Q: A phenylalanine on a strand marks this site on the FlgD/Vpr Ig-like domain-containing protein from a Cloacimonadota bacterium, and the binder is a helical miniprotein of 76 residues.

Target: MTGVVVTEGNITSGVDFTLVTDGDEIVIAATKLNGNYPNPFNPVTTIGYSIKETGNVTLEVYNLRGQLVKRLVNEVKQTGDYTVNWNGTDNSNKSVSSGVYFYKMVSEGNIGRYTSTKKMILMK

Starting binder: DDEEDDAWFDALSPSEREDMEEIIMFIIELSDNPELRERLRRMTASQLRDFLRANGLPVLDPAAIERLLQVIRELQ

Folding the sequences together gives this model.
């Protein structure tokens, strides 16, 4: 008889405690806007994001005047890691000026709403 | 072509540009809430200045506040 564990009046045996994890699980830990690369860019950058809870995701580009320039994502996304490209054009596919742009992700699931905004620099 | 509309921004010092960028990002972040968006649009310059200070954001001079009011007007 082996493997008997006694704790404060309890006896357990045959319990498998050998669950080995690294400190960073290999699954999506949290919904997150991960940033863009390259930055600065000319004229294409790749924006990365991670979705923990399935929900509706929008990812939009704004200019310095707070105006919507481009809607890159507007759909339901399941758990996972994603990328999307922006090629420096607006919703009419017209090239925009060099400068600072902001990109905002909103993810809306059953449990809650995530929002994050980051800056990127277009240098043509 | 919007070159003329952004000239005021390009004329700011580097630190003033960083302050304005931080504030515009904050405003864009808040714009998802339609009630808050409309409250922002109704603010006077004085109210906006107080709002920014209450949220720990940089102090803007009067000209910068007027430009920020224009940004808020353009929100959806």
């Amino acid at each position: 008889m082996t493997g008997v564990v006694v704790t404060e009046g309890n006896i357990t045996s045959g319990v498998d405690f050998t669950l080995v994890t690294d400190g960073d699980e290999i699954v999506i830990a949290a919904t997150k806007l991960n940033g863009n690369y390259p930055n600065p860019f000319n004229p294409v950058t790749t924006i990365g994001y991670s979705i923990k809870e399935t929900g509706n995701v929008t990812l939009e580009v704004y200019n310095l005047r707070g105006q919507l320039v481009k809607r890159l994502v507007n759909e339901v996304k399941q758990t996972g890691d994603y990328t999307v490209n922006w090629n420096g054009t607006d919703n009419s596919n017209k090239s925009v000026s060099s400068g600072v742009y902001f990109y905002k992700m909103v993810s809306e699931g059953n449990i809650g709403r995530y929002t994050s905004t980051k800056k990127m620099i277009l240098m043509k | 072509d919007d070159e003329e509309d952004d000239a005021w921004f390009d004329a700011l010092s580097p630190s003033e540009r960083e302050d304005m960028e931080e504030i515009i990002m904050f405003i864009i972040e808040l714009s998802d809430n339609p009630e808050l968006r409309e409250r922002l649009r109704r603010m006077t310059a004085s109210q906006l200045r107080d709002f920014l200070r209450a949220n720990g954001l940089p102090v803007l001079d009067p000209a910068a506040i007027e430009r920020l009011l224009q940004v808020i007007r353009e929100l959806q």

How do the two fit together?

A: The binder's second helix lies across the target's strands, over that phenylalanine, Phe102, while flanking parts meet the target loop bearing Leu64 and Arg65. All structures here are models, and every effect on binding is an estimate that no experiment has checked. Each round's swaps are made in the binder, on the best design so far, called the template.

Q: What do Asp1Thr and Ile24Val do?

A: Predicted affinity hardly moves, so the template stays. In the second helix, the smaller Val24 still meets the target's Phe102 but no longer reaches Leu64. Position 1 only grazes the target to begin with, and the binder's Asp2 gains a salt bridge to Arg65.

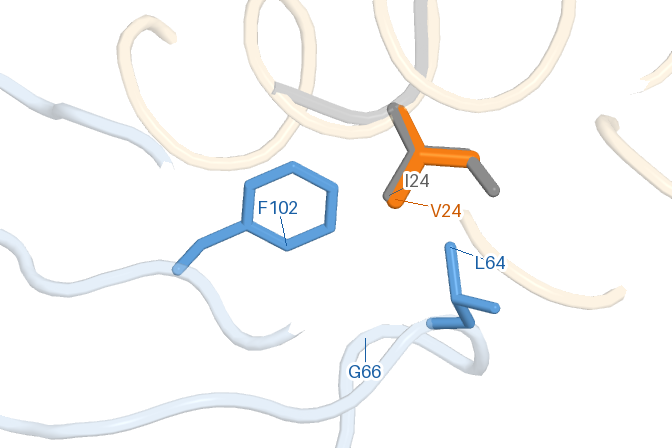
Ile24Val beside the target's Leu64, Gly66 and Phe102, with the old side chain gray, the new one orange and target residues blue. Here and below, any dashes link polar atoms that lie close in one sampled model; only those that persist from model to model count as bonds in the text.

Q: And Ile28Met with Gln76Met?

A: The calculation strongly disfavors them and gives no reliable placement of the binder. In the template, Ile28 nestles against the target's Tyr62, Phe102 and Lys104, while the terminal Gln76 only brushes Tyr62. Losing isoleucine's branched shape is the likelier cause, though the swaps are not separated.

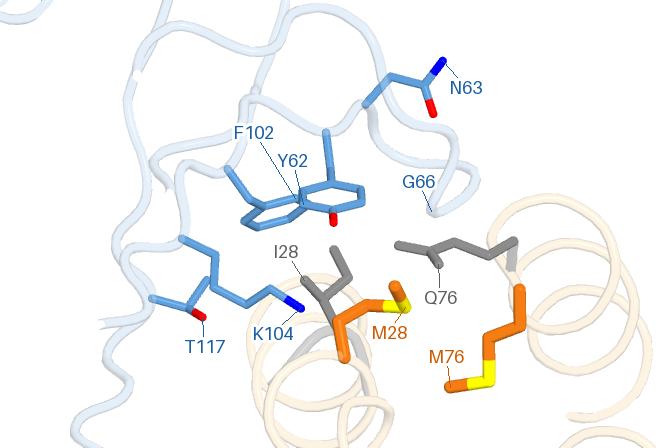
Ile28Met and Gln76Met on the earlier pose, with the target's Tyr62, Phe102 and Lys104.

Q: How about Phe9Leu and Glu21Asp?

A: These are expected to reduce affinity sharply, and the binding mode becomes uncertain. Phe9, in the first helix, leans on the target's Leu64. Glu21 lies along the target's Val100 and Phe102 and forms a salt bridge with Lys119, which the shorter aspartate may struggle to reach.

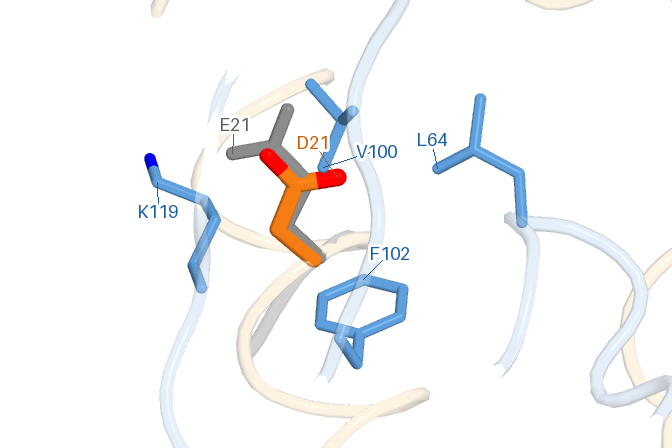
Glu21Asp on the earlier pose, near the target's Val100, Phe102 and Lys119.

Q: What happens with Met25Asn and Asp32Gly?

A: They are heavily disfavored by the calculation, with no dependable model of the complex. Met25 covers the target's Phe102, Thr117 and Lys118, and Asp32 pairs with its Arg113. Asparagine is shorter and polar, while glycine drops the charge and tends to loosen helices, so either could be responsible.

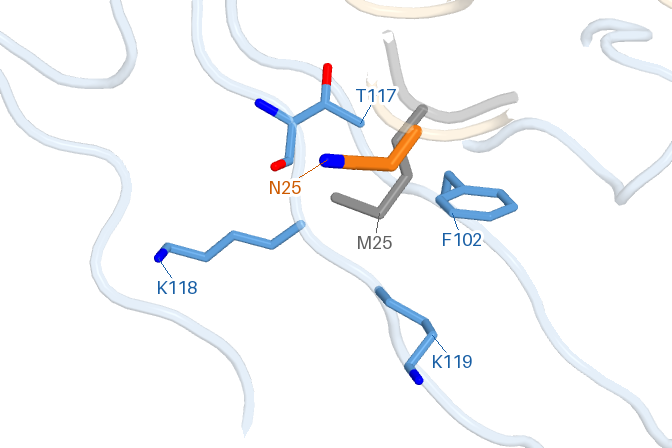
Met25Asn among the target's Phe102, Thr117 and Lys118.

Q: And Glu21Gly with Asp32Glu?

A: Expect a large reduction in affinity, again without a trustworthy pose. Gly21 cannot bridge to the target's Lys119, and Glu32 keeps its charge but may sit differently against Arg113. The original template remains.

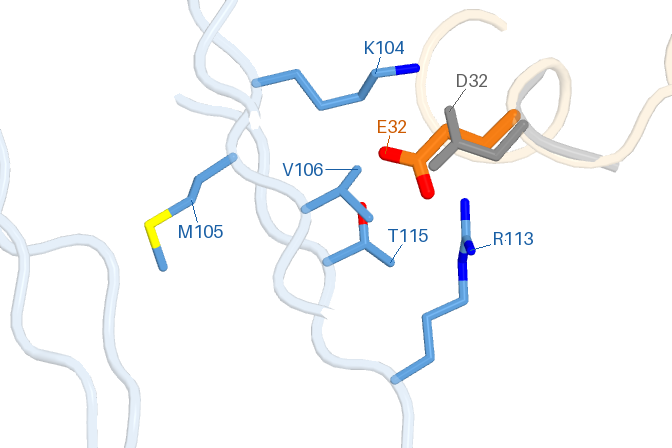
Asp32Glu on the earlier pose, near the target's Lys104, Arg113 and Thr115.

Q: What comes of Met20Tyr and Arg41Lys?

A: The pair is expected to enhance affinity greatly and becomes the template. Met20 has no lasting contact, whereas Tyr20 rests on the target's Leu64 and hydrogen-bonds to its backbone. Position 41 stays clear of the target either way, so tyrosine's ring and hydroxyl are the probable source of the gain.

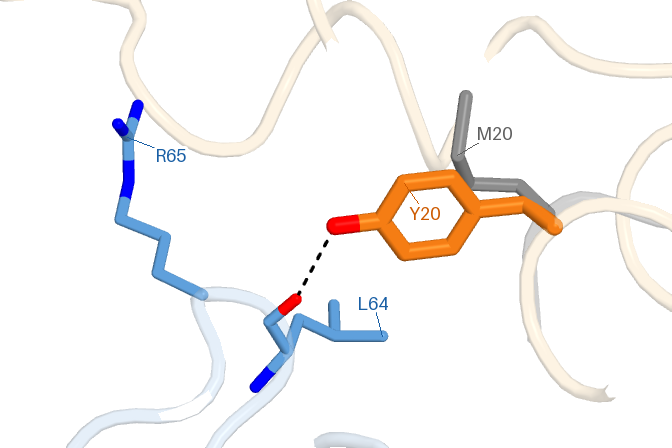
Met20Tyr next to the target's Leu64 and Arg65.

Q: What about Ile28Glu and Glu74Asn?

A: The calculation disfavors them by a wide margin and cannot place the binder with confidence. Glu28 would bring a charge against the rings of the target's Tyr62 and Phe102, which is probably costly. Asn74 also gives up the fifth helix's salt bridge to the target's Arg65.

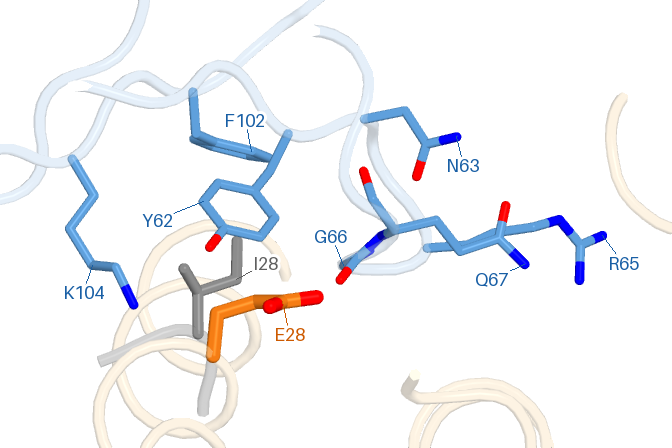
Ile28Glu on the earlier pose, among the target's Tyr62, Gly66, Phe102 and Lys104.

Q: How do Asp6Leu and Glu29His fare?

A: They are favored by the calculation, and both enter the template. Leu6, in the binder's opening loop, trades a salt bridge with the target's Arg65 for a faint touch on Ser97 and Ser98. His29 lies against the target's Thr115 and Ser116 and keeps a hydrogen bond to Thr117, though not glutamate's bond to its backbone. These contacts do not explain the gain.

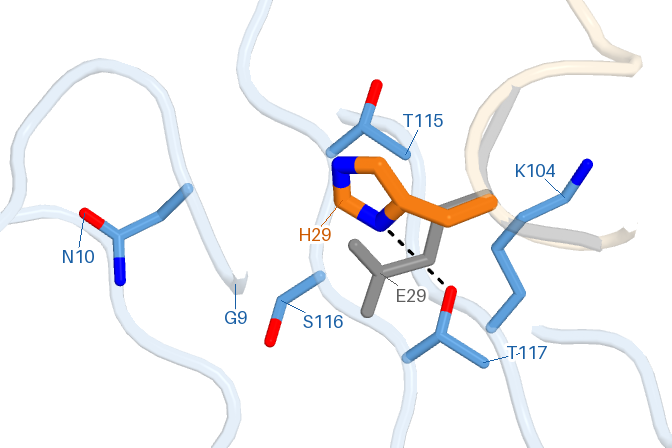
Glu29His beside the target's Thr115, Ser116 and Thr117.

Q: And Leu6Ile with Ile24Val?

A: A steep reduction in affinity is expected. Val24 still touches the target's Phe102, but Ile6 has no stable contact, the binder shifts, and its Tyr20 comes off Leu64. Val24 is tolerated in the first round, so the cause may be Ile6, the combination or the changed template.

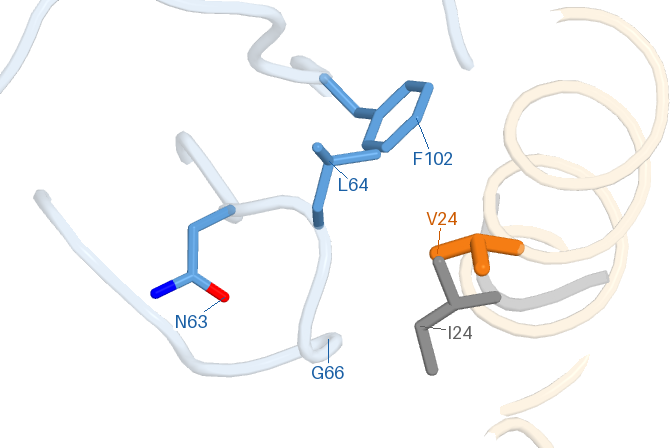
Ile24Val near the target's Leu64, Gly66 and Phe102.

Q: What do Phe9Leu and Met25Gln give?

A: The calculation sees little difference, and the template is kept. Leu9 only skims the target's Leu64, which the binder's Ile24 now contacts. Gln25 loses the target's Lys118 but stays on Phe102 and Thr117, adding a hydrogen bond to the latter's backbone. Tolerance of Leu9 here suggests that Glu21Asp is the trouble in their shared round.

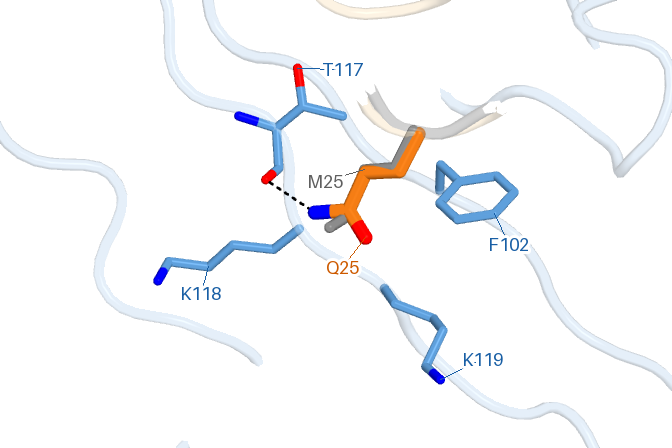
Met25Gln with the target's Phe102, Thr117 and Lys118.

Q: What about Tyr20Ile and Ala54Leu?

A: Together they are expected to reduce affinity substantially. Ile20 loses both the contact with the target's Leu64 and the hydrogen bond to its backbone, and the binder moves. Position 54, in the fourth helix, has no lasting contact before or after, which points to the missing tyrosine.

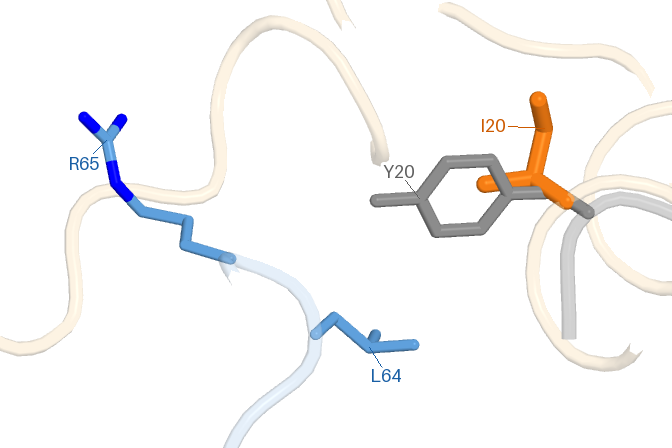
Tyr20Ile beside the target's Leu64 and Arg65.

Q: And Ile28Gln with Ala54Ser?

A: The calculation strongly disfavors this variant and leaves its placement unresolved. Ala54 is off the interface, while Ile28 fits against the target's Tyr62, Gly66 and Phe102. A flexible polar amide probably suits that largely nonpolar patch poorly.

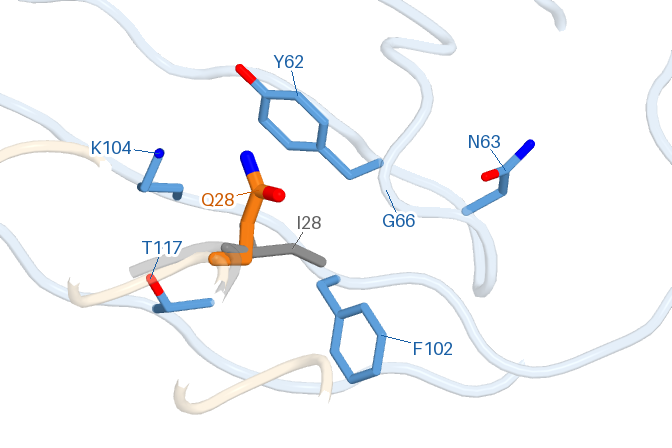
Ile28Gln among the target's Tyr62, Gly66, Phe102 and Lys104.

Q: How do Asp5Ser and His29Glu turn out?

A: Affinity is expected to stay about level, so neither is carried forward. Ser5 loses the salt bridge to the target's Arg65, while Glu29 hydrogen-bonds to its Thr115 and Thr117. Either histidine or glutamate seems to suit these threonines, although the two swaps could be offsetting each other.

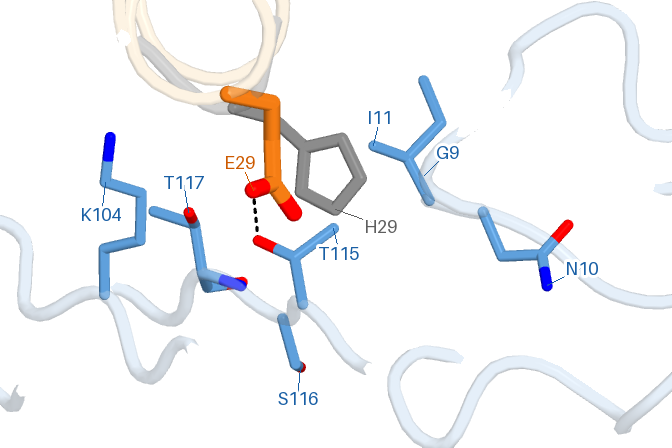
His29Glu near the target's Thr115, Ser116 and Thr117.

Q: What happens with Phe9Val and Met25Gln?

A: They are neither favored nor disfavored, and the template stands. Val9 loses the target's Leu64, but the binder's Leu6 and Ile24 now touch it, perhaps compensating. Gln25 again meets the target's Phe102 and bonds to the Thr117 backbone, suggesting that a long side chain can serve here even with a polar tip.

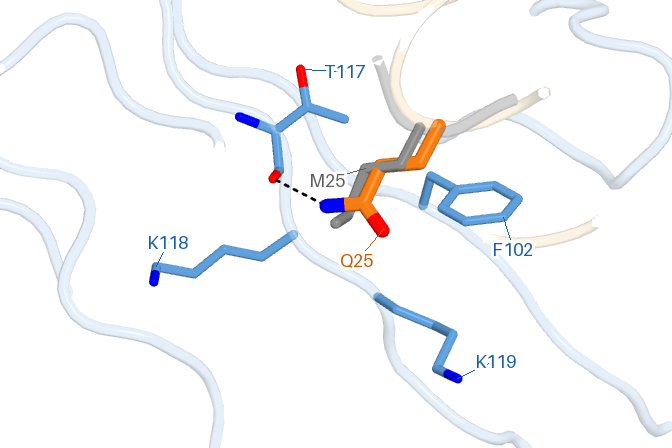
Met25Gln against the target's Phe102, Thr117 and Lys118.

Q: And Glu21Tyr with Ile28Pro?

A: The expected reduction in affinity is large, and no credible pose emerges. Tyr21 cannot form the salt bridge with the target's Lys119. Pro28 replaces the side chain that fits Tyr62 and Phe102, and it may also kink the second helix.

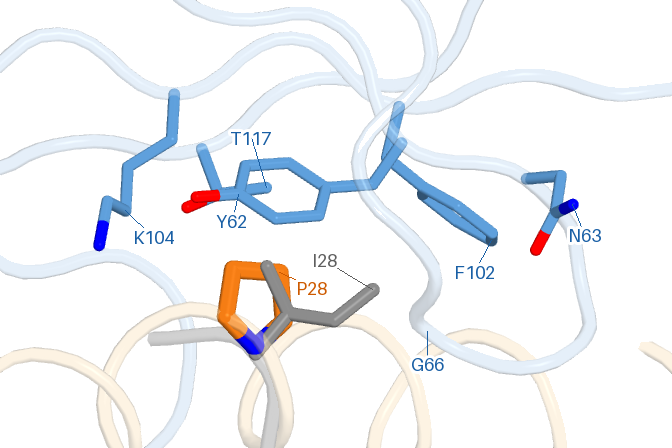
Ile28Pro by the target's Tyr62, Phe102 and Lys104.

Q: What do Glu4Asn and Phe9Tyr do?

A: The calculation favors them, making this the new template. Position 4 remains without a stable contact, and Tyr9 leans on the target's Leu64 as phenylalanine does. Elsewhere, the binder's Met25 gains the target's Asn10 and Ile11, and its Phe26 also reaches Ile11. This wider interface may account for the gain, but how either swap produces it is unclear.

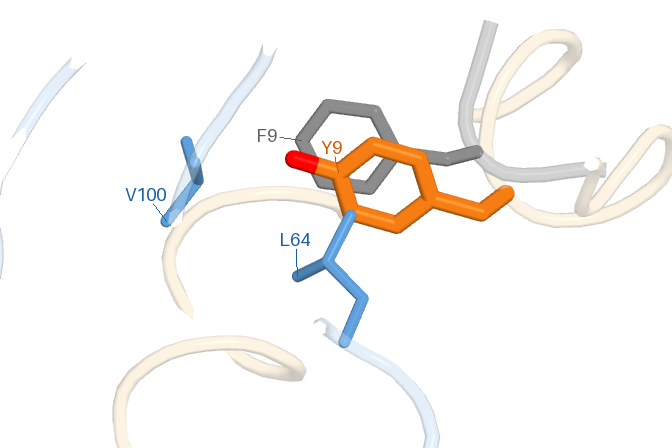
Phe9Tyr with the target's Leu64 and Val100.

Q: And Asp5Ser with Gln47Glu?

A: No real change in affinity is expected, so the template holds. Ser5 replaces a glancing contact with the target's Arg65 by a backbone hydrogen bond, and position 47 stays away from the interface. Meanwhile, the binder's Met25 loses the target's Asn10 and Ile11, and its His29 loses Thr12.

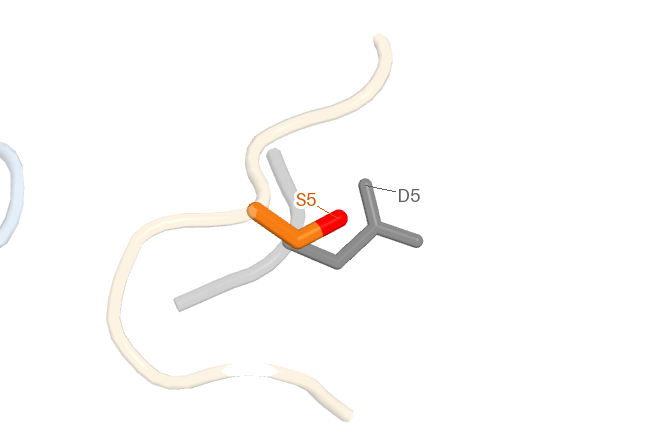
Asp5Ser, with no target residue close enough to be drawn.

Q: Which design is best overall?

A: The template carrying Glu4Asn, Asp6Leu, Phe9Tyr, Met20Tyr, Glu29His and Arg41Lys. It is expected to have much higher affinity than the start, and its interface is modeled with confidence.

Final binder: DDENDLAWYDALSPSEREDYEEIIMFIIHLSDNPELRERLKRMTASQLRDFLRANGLPVLDPAAIERLLQVIRELQ

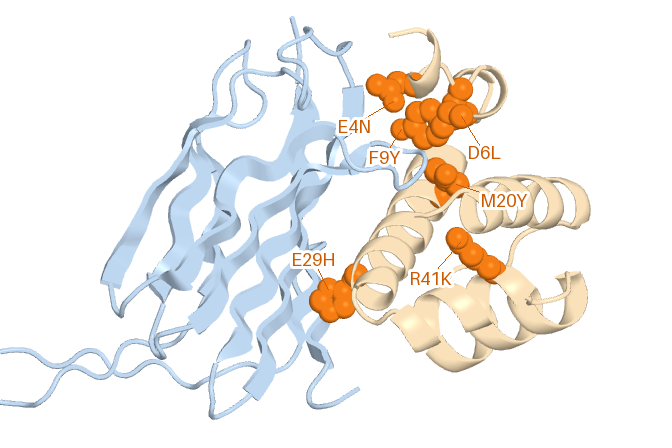
The whole final complex, with the target pale blue, the binder pale orange and side chains that differ from the start as orange spheres.

Q: What does this target want from a binder?

A: The predictions favor a helix that lays nonpolar side chains over the target's Phe102 and Tyr62. The binder's Ile28 is central, with Ile24 beside it and a long side chain, methionine or glutamine, at 25. Tyrosine at 20 has the clearest case for improving the design, since it both covers the target's Leu64 and bonds to its backbone. The binder's Leu6 and Tyr9 join it around Leu64, though position 9 also tolerates smaller residues.

Around this core, the favored designs pair the binder's Glu21, Asp32 and Glu74 with the target's Lys119, Arg113 and Arg65, respectively, and keep histidine or glutamate at 29 to bond with Thr117. The predictions argue against replacing Ile28, Glu21 or Tyr20, and advise caution over changing Asp32 or Glu74, shortening 25 to asparagine, or combining Ile6 with Val24. Because the swaps come in pairs, each of these single-position preferences is an inference.